Target, a DUF1857 domain-containing protein from Turicimonas: MQKVHEHIIRMSSKTPDLAGKVTRDDLWMGLMFFVTHPENFISVLEDAEIDENLHPDGTTTLNRKLNFGPYTVQDVVETIPQELIKFNIDETEAIPQSRFEVQIEEPEAGVFFLRFTYFENTEHEQVKDAEQYKQLRIQAWEQKDKDVANKLLEMIAQGKFIPTKQ

Starting minibinder, 77 residues: SKMEKILKKMKEDGDDPESKKEILRDIKELLKDSNLPESEANNAFYTAAQIFAPSNLPKEEIYSTLKELFEIIEKRQ

Folding the sequences together gives this model.
């Protein structure tokens, strides 16, 4: 696996009444919601089977089977609480193995960024010698990550990750 | 090339729902080319899957297109 792309997105509220209210806990809860409720982010997803294992050191492994109808994608998600999420995406007949990582960065107190890092097997027949396809994937990854980040910020602004009284 | 036109459109308008639809149609037309090598067809499908997950397009439109792309790939085997 070789790192093929990375980029960062600043996680700042677009709503004036929430300026400076984004916390590491909000971001982590939002990222875990992204991991555990992929149907809220991937409109074509028919079903997700998720098996979560909490380890003694506090890290978590989630085995996900994502059913898109005509095909299924499986991954193994590894989490380091409030720090890092790794998506280890299994190969299929049509889709090569890959890895995707999201890291919470706080360069200054209360100033948060998400770092998105992408890994591909650059020696794989389907990946090498196809630079134009790679450029399309990079653009798609950046747009997807922007869309995810914006949705998380909107959900944080709406109090989605604060317990709701019935 | 067709791919260069697709890349340009993605860079200019990639976050626009209508532009995403046009890009998807262009990739589908590329995949229908019987002269396209299998490895390139699989890479185009892998790339299309990355473009549309997640997406702000209507679920039914994305689903039907990805299903059609997968069926094209499956038939090439």
């Amino acid at each position: 696996m070789q790192k093929v792309h990375e980029h960062i997105i600043r996680m700042s509220s677009k709503t004036p009444d929430l300026a400076g209210k984004v916390t590491r806990d909000d971001l982590w809860m939002g990222l875990m919601f992204f991991v555990t409720h992929p149907e809220n982010f991937i409109s074509v997803l028919e079903d997700a089977e998720i098996d979560e294992n909490l380890h003694p050191d506090g890290t978590t492994t989630l085995n996900r089977k994502l059913n898109f109808g005509p095909y299924t994608v499986q991954d193994v998600v590894e989490t380091i609480p409030q720090e890092l999420i790794k998506f280890n995406i299994d190969e299929t007949e049509a889709i090569p193995q890959s890895r995707f990582e999201v890291q919470i960065e706080e360069p200054e107190a209360g100033v948060f960024f998400l770092r998105f890092t992408y890994f591909e097997n650059t020696e794989h027949e389907q990946v090498k010698d196809a630079e134009q396809y790679k450029q399309l994937r990079i653009q798609a990854w950046e747009q997807k990550d922007k869309d995810v980040a914006n949705k998380l910020l909107e959900m944080i602004a709406q109090g989605k990750f604060i317990p709701t009284k019935q | 090339s067709k791919m260069e036109k697709i890349l340009k459109k993605m860079k200019e308008d990639g976050d626009d729902p209508e532009s995403k639809k046009e890009i998807l149609r262009d990739i589908k037309e590329l995949l229908k080319d019987s002269n396209l090598p299998e490895s390139e067809a699989n890479n185009a499908f892998y790339t299309a899957a990355q473009i549309f997950a997640p997406s702000n397009l209507p679920k039914e439109e994305i689903y039907s297109t990805l299903k059609e792309l997968f069926e094209i790939i499956e038939k090439r085997q």

The site included a helical stretch of the target, where Y133, L136 and A140 lay among the polar R137, Q139, Q143, K144 and D147. Beside it, target strands and loops contributed I42 to E46, F68 to V73, A94 to S98, E120 and V127. All structures and outcomes here were computed, and none was measured experimentally. Each candidate was made from the best design so far, called the parent sequence.

## Candidate 1: position 44

The edit was A to T at position 44, in binder helix 3. The starting design had no reliable placement on the target, so the alanine had no assignable contacts. The predicted consequence was a large improvement in binding, and the edit was kept.

Binder T44 rested against target L136. Its branched side chain probably offered the leucine more packing surface than alanine could.

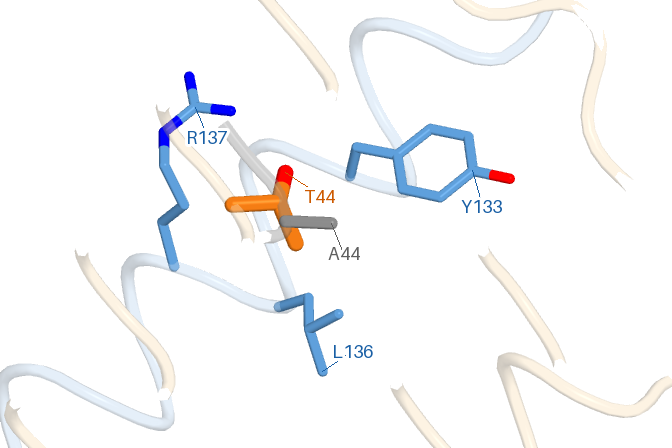
A to T at position 44, with the old binder laid onto the new pose: old side chain gray, new one orange, and target Y133, L136 and R137 blue. Only one of the repeated predictions is pictured each time, with dashes for its possible hydrogen bonds; the text counts only contacts that most of the models share.

## Candidate 2: positions 7, 30 and 54

The edits were L to M at position 7 (helix 1), L to S at position 30 (helix 2) and P to E at position 54 (a loop). On the target, the first residue had touched Q135, L136 and Q139, the second Y133, and the third D147 and V148. Together the edits greatly weakened predicted binding and were dropped.

The candidate could not be placed reliably. Serine may have removed hydrophobic packing, and glutamate may have been repelled by target D147, but neither effect was isolated.

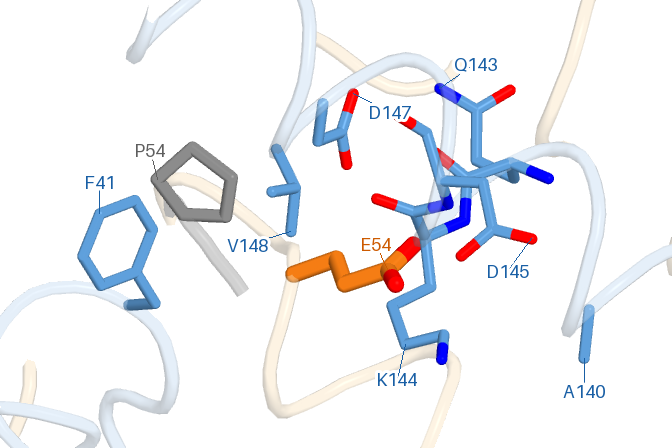
P to E at position 54, overlaid on the parent's pose, with target F41, K144, D147 and V148.

## Candidate 3: position 40

E to M at position 40, in helix 3, replaced a glutamate that formed a salt bridge with target R137. With this edit introduced, binding was expected to weaken sharply, so the parent sequence stayed.

No dependable pose emerged. Methionine is similar in length but uncharged, which suggested that pairing with the arginine mattered.

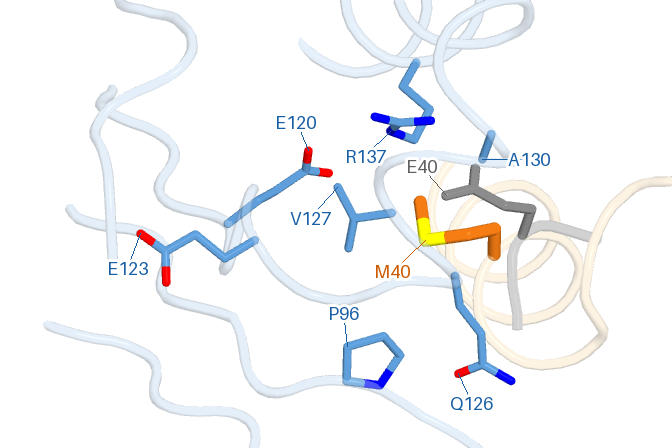
E to M at position 40, with target P96, E120, V127 and R137.

## Candidate 4: position 27

I to V at position 27, in helix 2, shortened a residue that only grazed target L136. Relative to the parent sequence, this improved modelled binding, and it was carried forward.

Though smaller, binder V27 packed against target L136. Binder E40 gained contact with target H124, binder P54 met target F41, and the backbone of binder F52 hydrogen-bonded to target S43, while binder N43 left target R137. Trimming the side chain may have let the helices settle differently.

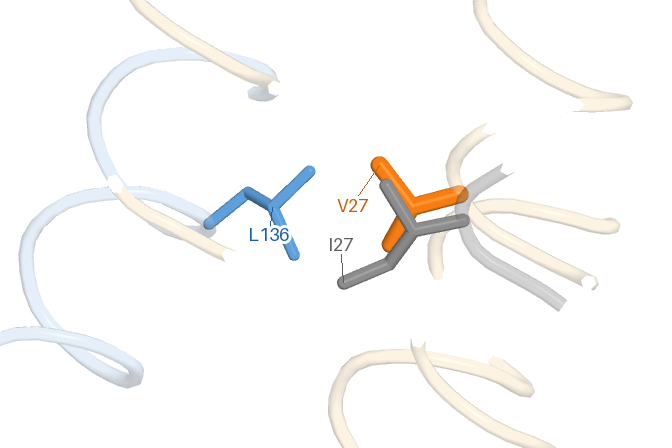
I to V at position 27, with target L136.

## Candidate 5: position 53

The edit was A to R at position 53, a loop residue in light contact with target F41, I42, K144 and D147. The computed result was much worse binding, and the edit was discarded.

The binder no longer had a well-defined position. Arginine may have been too bulky here, or its charge unfavorable near target K144.

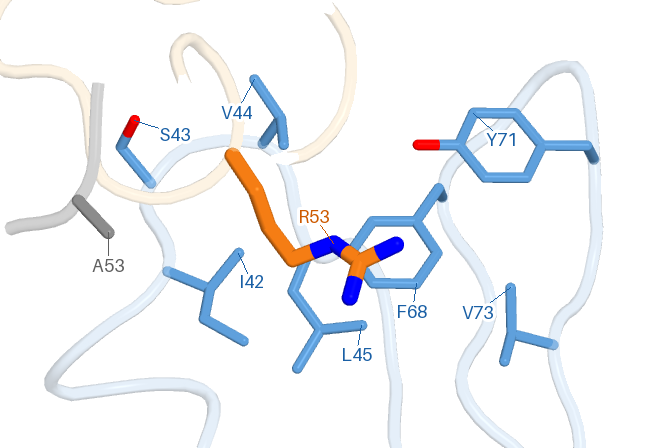
A to R at position 53, overlaid on the parent's pose, with target I42, S43, V44 and F68.

## Candidate 6: position 66

L to T at position 66, in helix 4, changed a residue lying against target P70 and Y71. The edit substantially weakened predicted binding and was not kept.

No trustworthy complex was obtained. The shorter, more polar threonine probably could not cover the two rings as leucine had.

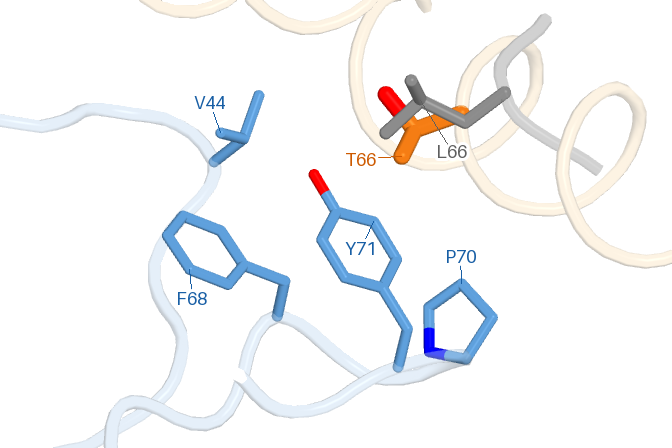
L to T at position 66, with target V44, F68, P70 and Y71.

## Candidate 7: position 51

I to N at position 51, in helix 3, replaced a side chain packed against target A140 and Q143. Once it was introduced, binding was predicted to be far weaker, and the parent sequence was retained.

The binder shifted, leaving its N51 just brushing target R137. Binder V27 and E40 lost their respective contacts with target L136 and H124, and binder N42 lost a hydrogen bond to the backbone of target A94. With the rest of this sequence unchanged, the isoleucine's packing seemed to help hold the pose.

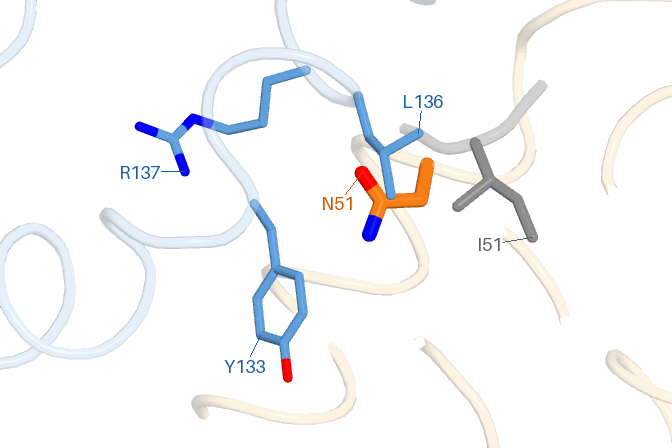
I to N at position 51, with the old binder laid onto the new pose beside target Y133, L136 and R137.

## Candidate 8: positions 3, 34 and 62

The edits were M to Y at position 3 (helix 1), S to P at position 34 (a loop) and I to N at position 62 (helix 4). The methionine had contacted target Q132, Y133 and L136, the serine had skimmed target Y133, and the isoleucine had covered target V44. Compared with the parent sequence, the candidate greatly reduced computed binding and was set aside.

Its placement was uncertain. Crowding by tyrosine, loop strain from proline or a polar group against target V44 could each have contributed.

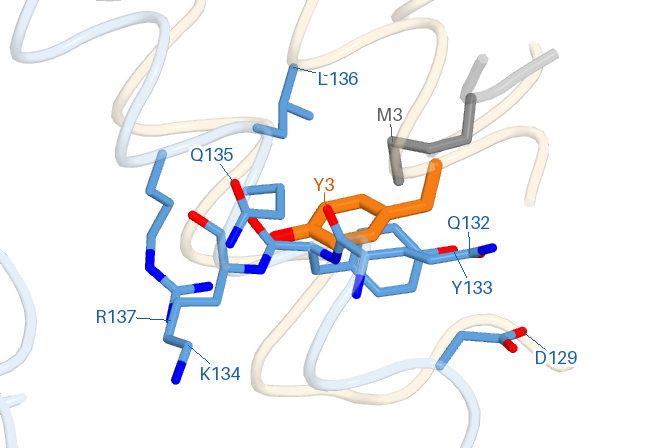
M to Y at position 3, overlaid on the parent's pose, with target Q132, Y133 and L136.

## Candidate 9: positions 48, 52 and 59

Helix 3 received A to F at position 48 and F to L at position 52, and helix 4 received K to F at position 59. The alanine had lightly touched target A140, and the backbone of binder F52 had hydrogen-bonded to target S43. The lysine had contacted target S43 and bonded to the backbone of target L45. The predicted consequence was far worse binding, and none of the edits was kept.

No reliable pose remained. Phenylalanine may have overfilled position 48, and at position 59 it could not replace lysine's hydrogen bond.

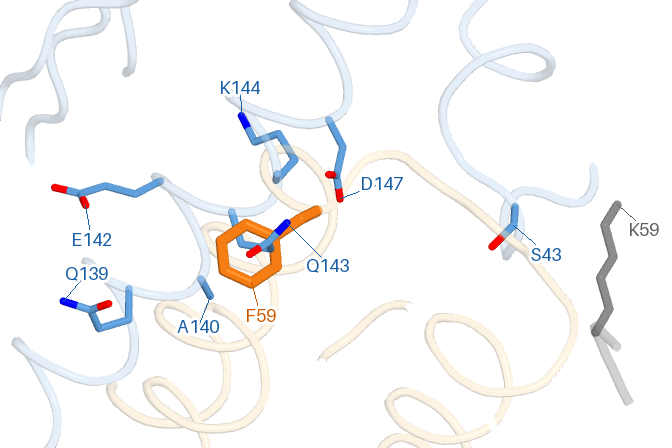
K to F at position 59, overlaid on the parent's pose, with target S43, Q143 and K144.

## Candidate 10: position 39

S to T at position 39, in helix 3, altered a residue at the fringe of target A94, P96 and H124. The edit markedly weakened modelled binding and was dropped.

The binder moved, and its T39 grazed target E125 and Q126. Binder E40, N43 and T44 gained contacts with target Y133, but binder M10 left target A140, and binder D15 lost its hydrogen bond to target Q143 and salt bridge with target K146. The contacts did not explain why one methyl group moved the pose.

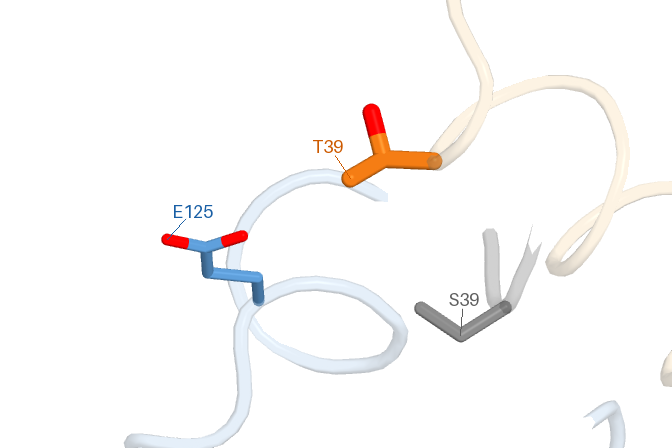
S to T at position 39, with the old binder laid onto the new pose beside target E125.

## Candidate 11: positions 50, 51 and 55

The edits were Q to I at position 50 and I to N at position 51, both in helix 3, and S to P at position 55 in the following loop. The glutamine had lain against target K144, the isoleucine against target A140 and Q143, and the serine had brushed target S43. With all three introduced, binding was expected to improve, and this became the parent sequence.

Binder I50 reached target I42, V44 and F68, binder N51 packed against target A140 and K144, and binder P55 still only brushed target S43. Binder K20 and F52 gained contact with target Q143, and binder Y46 with target V73, although hydrogen bonds to target A94 and S43 and a contact with target H124 disappeared. Because the asparagine alone had fared badly, its companions apparently compensated, plausibly through the new hydrophobic packing at position 50.

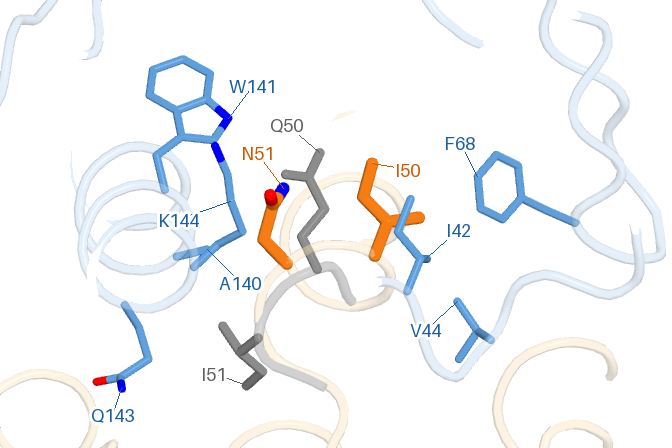
Q to I at position 50 and I to N at position 51, with target I42, V44, F68, A140 and K144.

## Candidate 12: positions 11, 37 and 63

The edits were K to N at position 11 (helix 1), P to D at position 37 (a loop) and Y to K at position 63 (helix 4). The lysine had grazed target Q139, and the proline had rested on target V127. The tyrosine had covered target F68, G69 and P70 while hydrogen-bonding to target E46 and the backbone of target V44. Against the parent sequence, predicted binding fell steeply, and the edits were discarded.

No convincing placement was found. Losing the tyrosine was a plausible cause, though a charge beside target V127 may also have hurt.

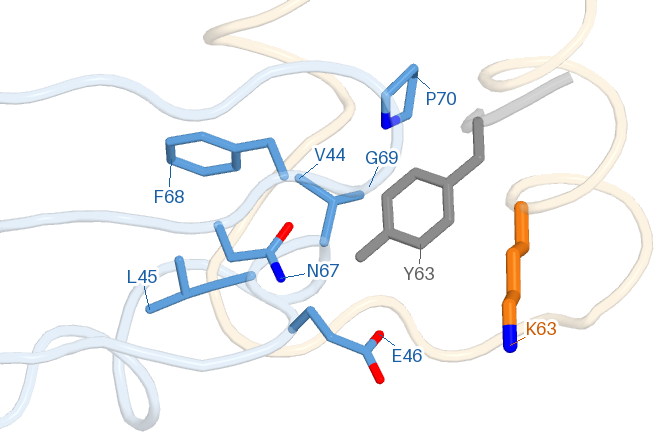
Y to K at position 63, overlaid on the parent's pose, with target V44, E46, F68 and P70.

## Candidate 13: position 42

The edit was N to R at position 42, in helix 3, where asparagine contacted target A94. The computed result was that binding held about level, and the parent sequence stayed.

Arginine kept the same contact. Binder L7 gained target Q139, while binder K20 lost target Q143. The added charge found no partner, which probably explained the lack of benefit.

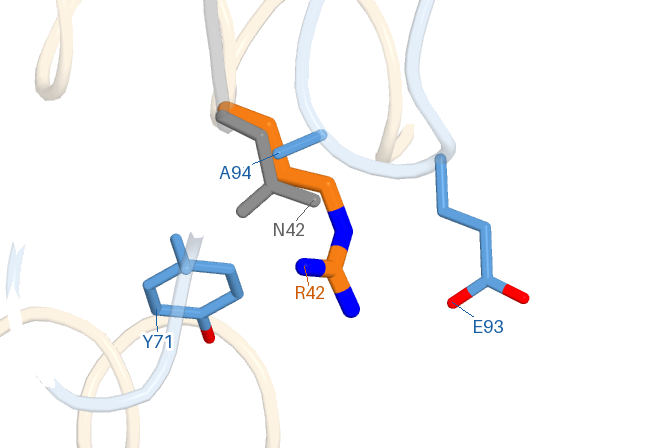
N to R at position 42, with target Y71, E93 and A94.

## Candidate 14: positions 7, 43 and 48

Helix 1 received L to V at position 7, and helix 3 received N to Y at position 43 and A to V at position 48. The leucine had touched target Q135 and L136, the asparagine target P96, and the alanine, faintly, target A140. The edits strengthened predicted binding and were all carried forward.

Binder Y43 packed against target I95, P96, E120 and R137 and hydrogen-bonded to the glutamate. Binder V48 met target L136 and A140, and binder V7 lay against target Q135 and Q139. Fuller packing along helix 3 was a likely reason, although no edit was tested alone.

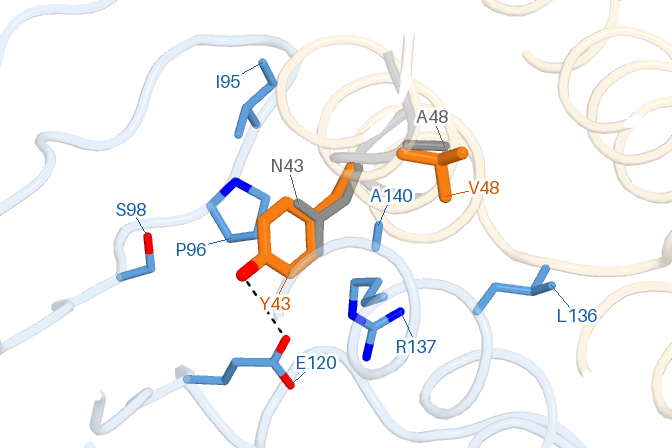
N to Y at position 43 and A to V at position 48, with target I95, P96, E120, L136, R137 and A140.

## Candidate 15: positions 15, 36 and 59

The edits were D to Q at position 15 and L to I at position 36, both in loops, and K to L at position 59 in helix 4. The aspartate had hydrogen-bonded to target Q143 near the like charge of target D147, and the leucine had touched target Y133. The lysine had packed against target V44 and bonded to the backbone of target L45. With these edits introduced, binding was predicted to weaken greatly, so they were not kept.

Binder Q15 bonded to target Q143 and D147, and binder I36 still met target Y133, but binder L59 only skimmed target S43. Binder G14, Y46 and K67 lost contacts with target Q143, F68 and P70, respectively. As in candidate 9, removing the lysine was a possible cause that was never isolated.

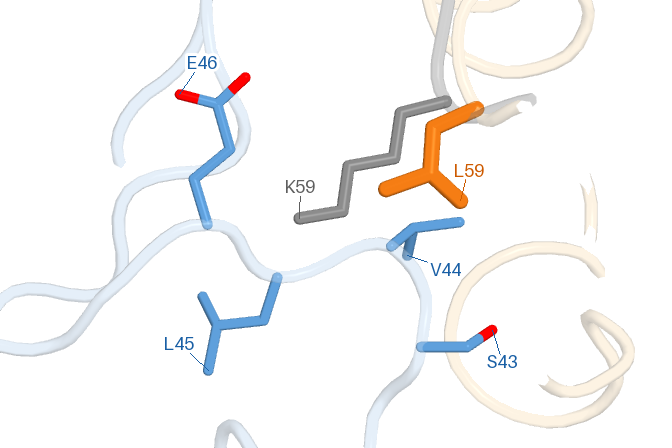
K to L at position 59, with target S43, V44, L45 and E46.

## Resulting design

Candidate 14 was the best overall, with a confidently modelled interface and far better predicted binding than the start. It carried the new residues V7, V27, Y43, T44, V48, I50, N51 and P55.

Final sequence: SKMEKIVKKMKEDGDDPESKKEILRDVKELLKDSNLPESEANYTFYTVAINFAPPNLPKEEIYSTLKELFEIIEKRQ

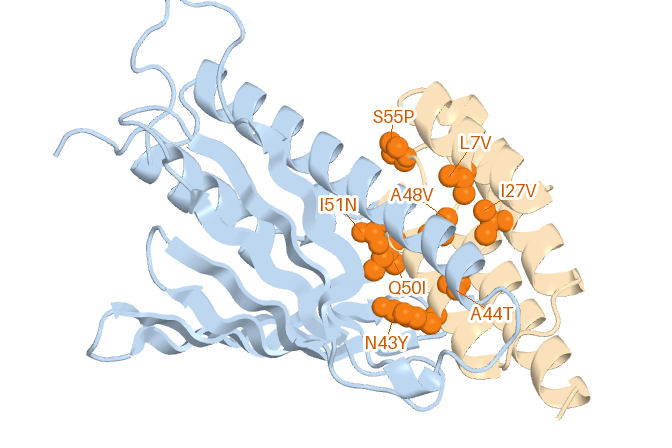
The final complex, with the target pale blue, the binder pale orange and side chains that differ from the start as orange spheres.

## What this target wants

The predictions favored nonpolar cover for target Y133, L136 and A140, supplied by binder M3, V27, L30, T44 and V48. Small branched side chains at binder positions 44 and 27 had the clearest support, since each helped as a single edit. Around target R137, the models favored an acidic residue at binder position 40 and, among grouped edits, a tyrosine at position 43 that also reached target E120.

On the target patch around V44, F68, P70 and Y71, they favored hydrophobic residues at binder positions 50, 62 and 66, with binder K59 and Y63 donating hydrogen bonds to the target backbone. Of these, only position 66 was tested alone.

The predictions argued against methionine at binder position 40, threonine at 39 or 66, arginine at 53, and asparagine at 51 without its companion edits. Less certainly, they discouraged a large aromatic at position 48 and replacing binder K59 or Y63.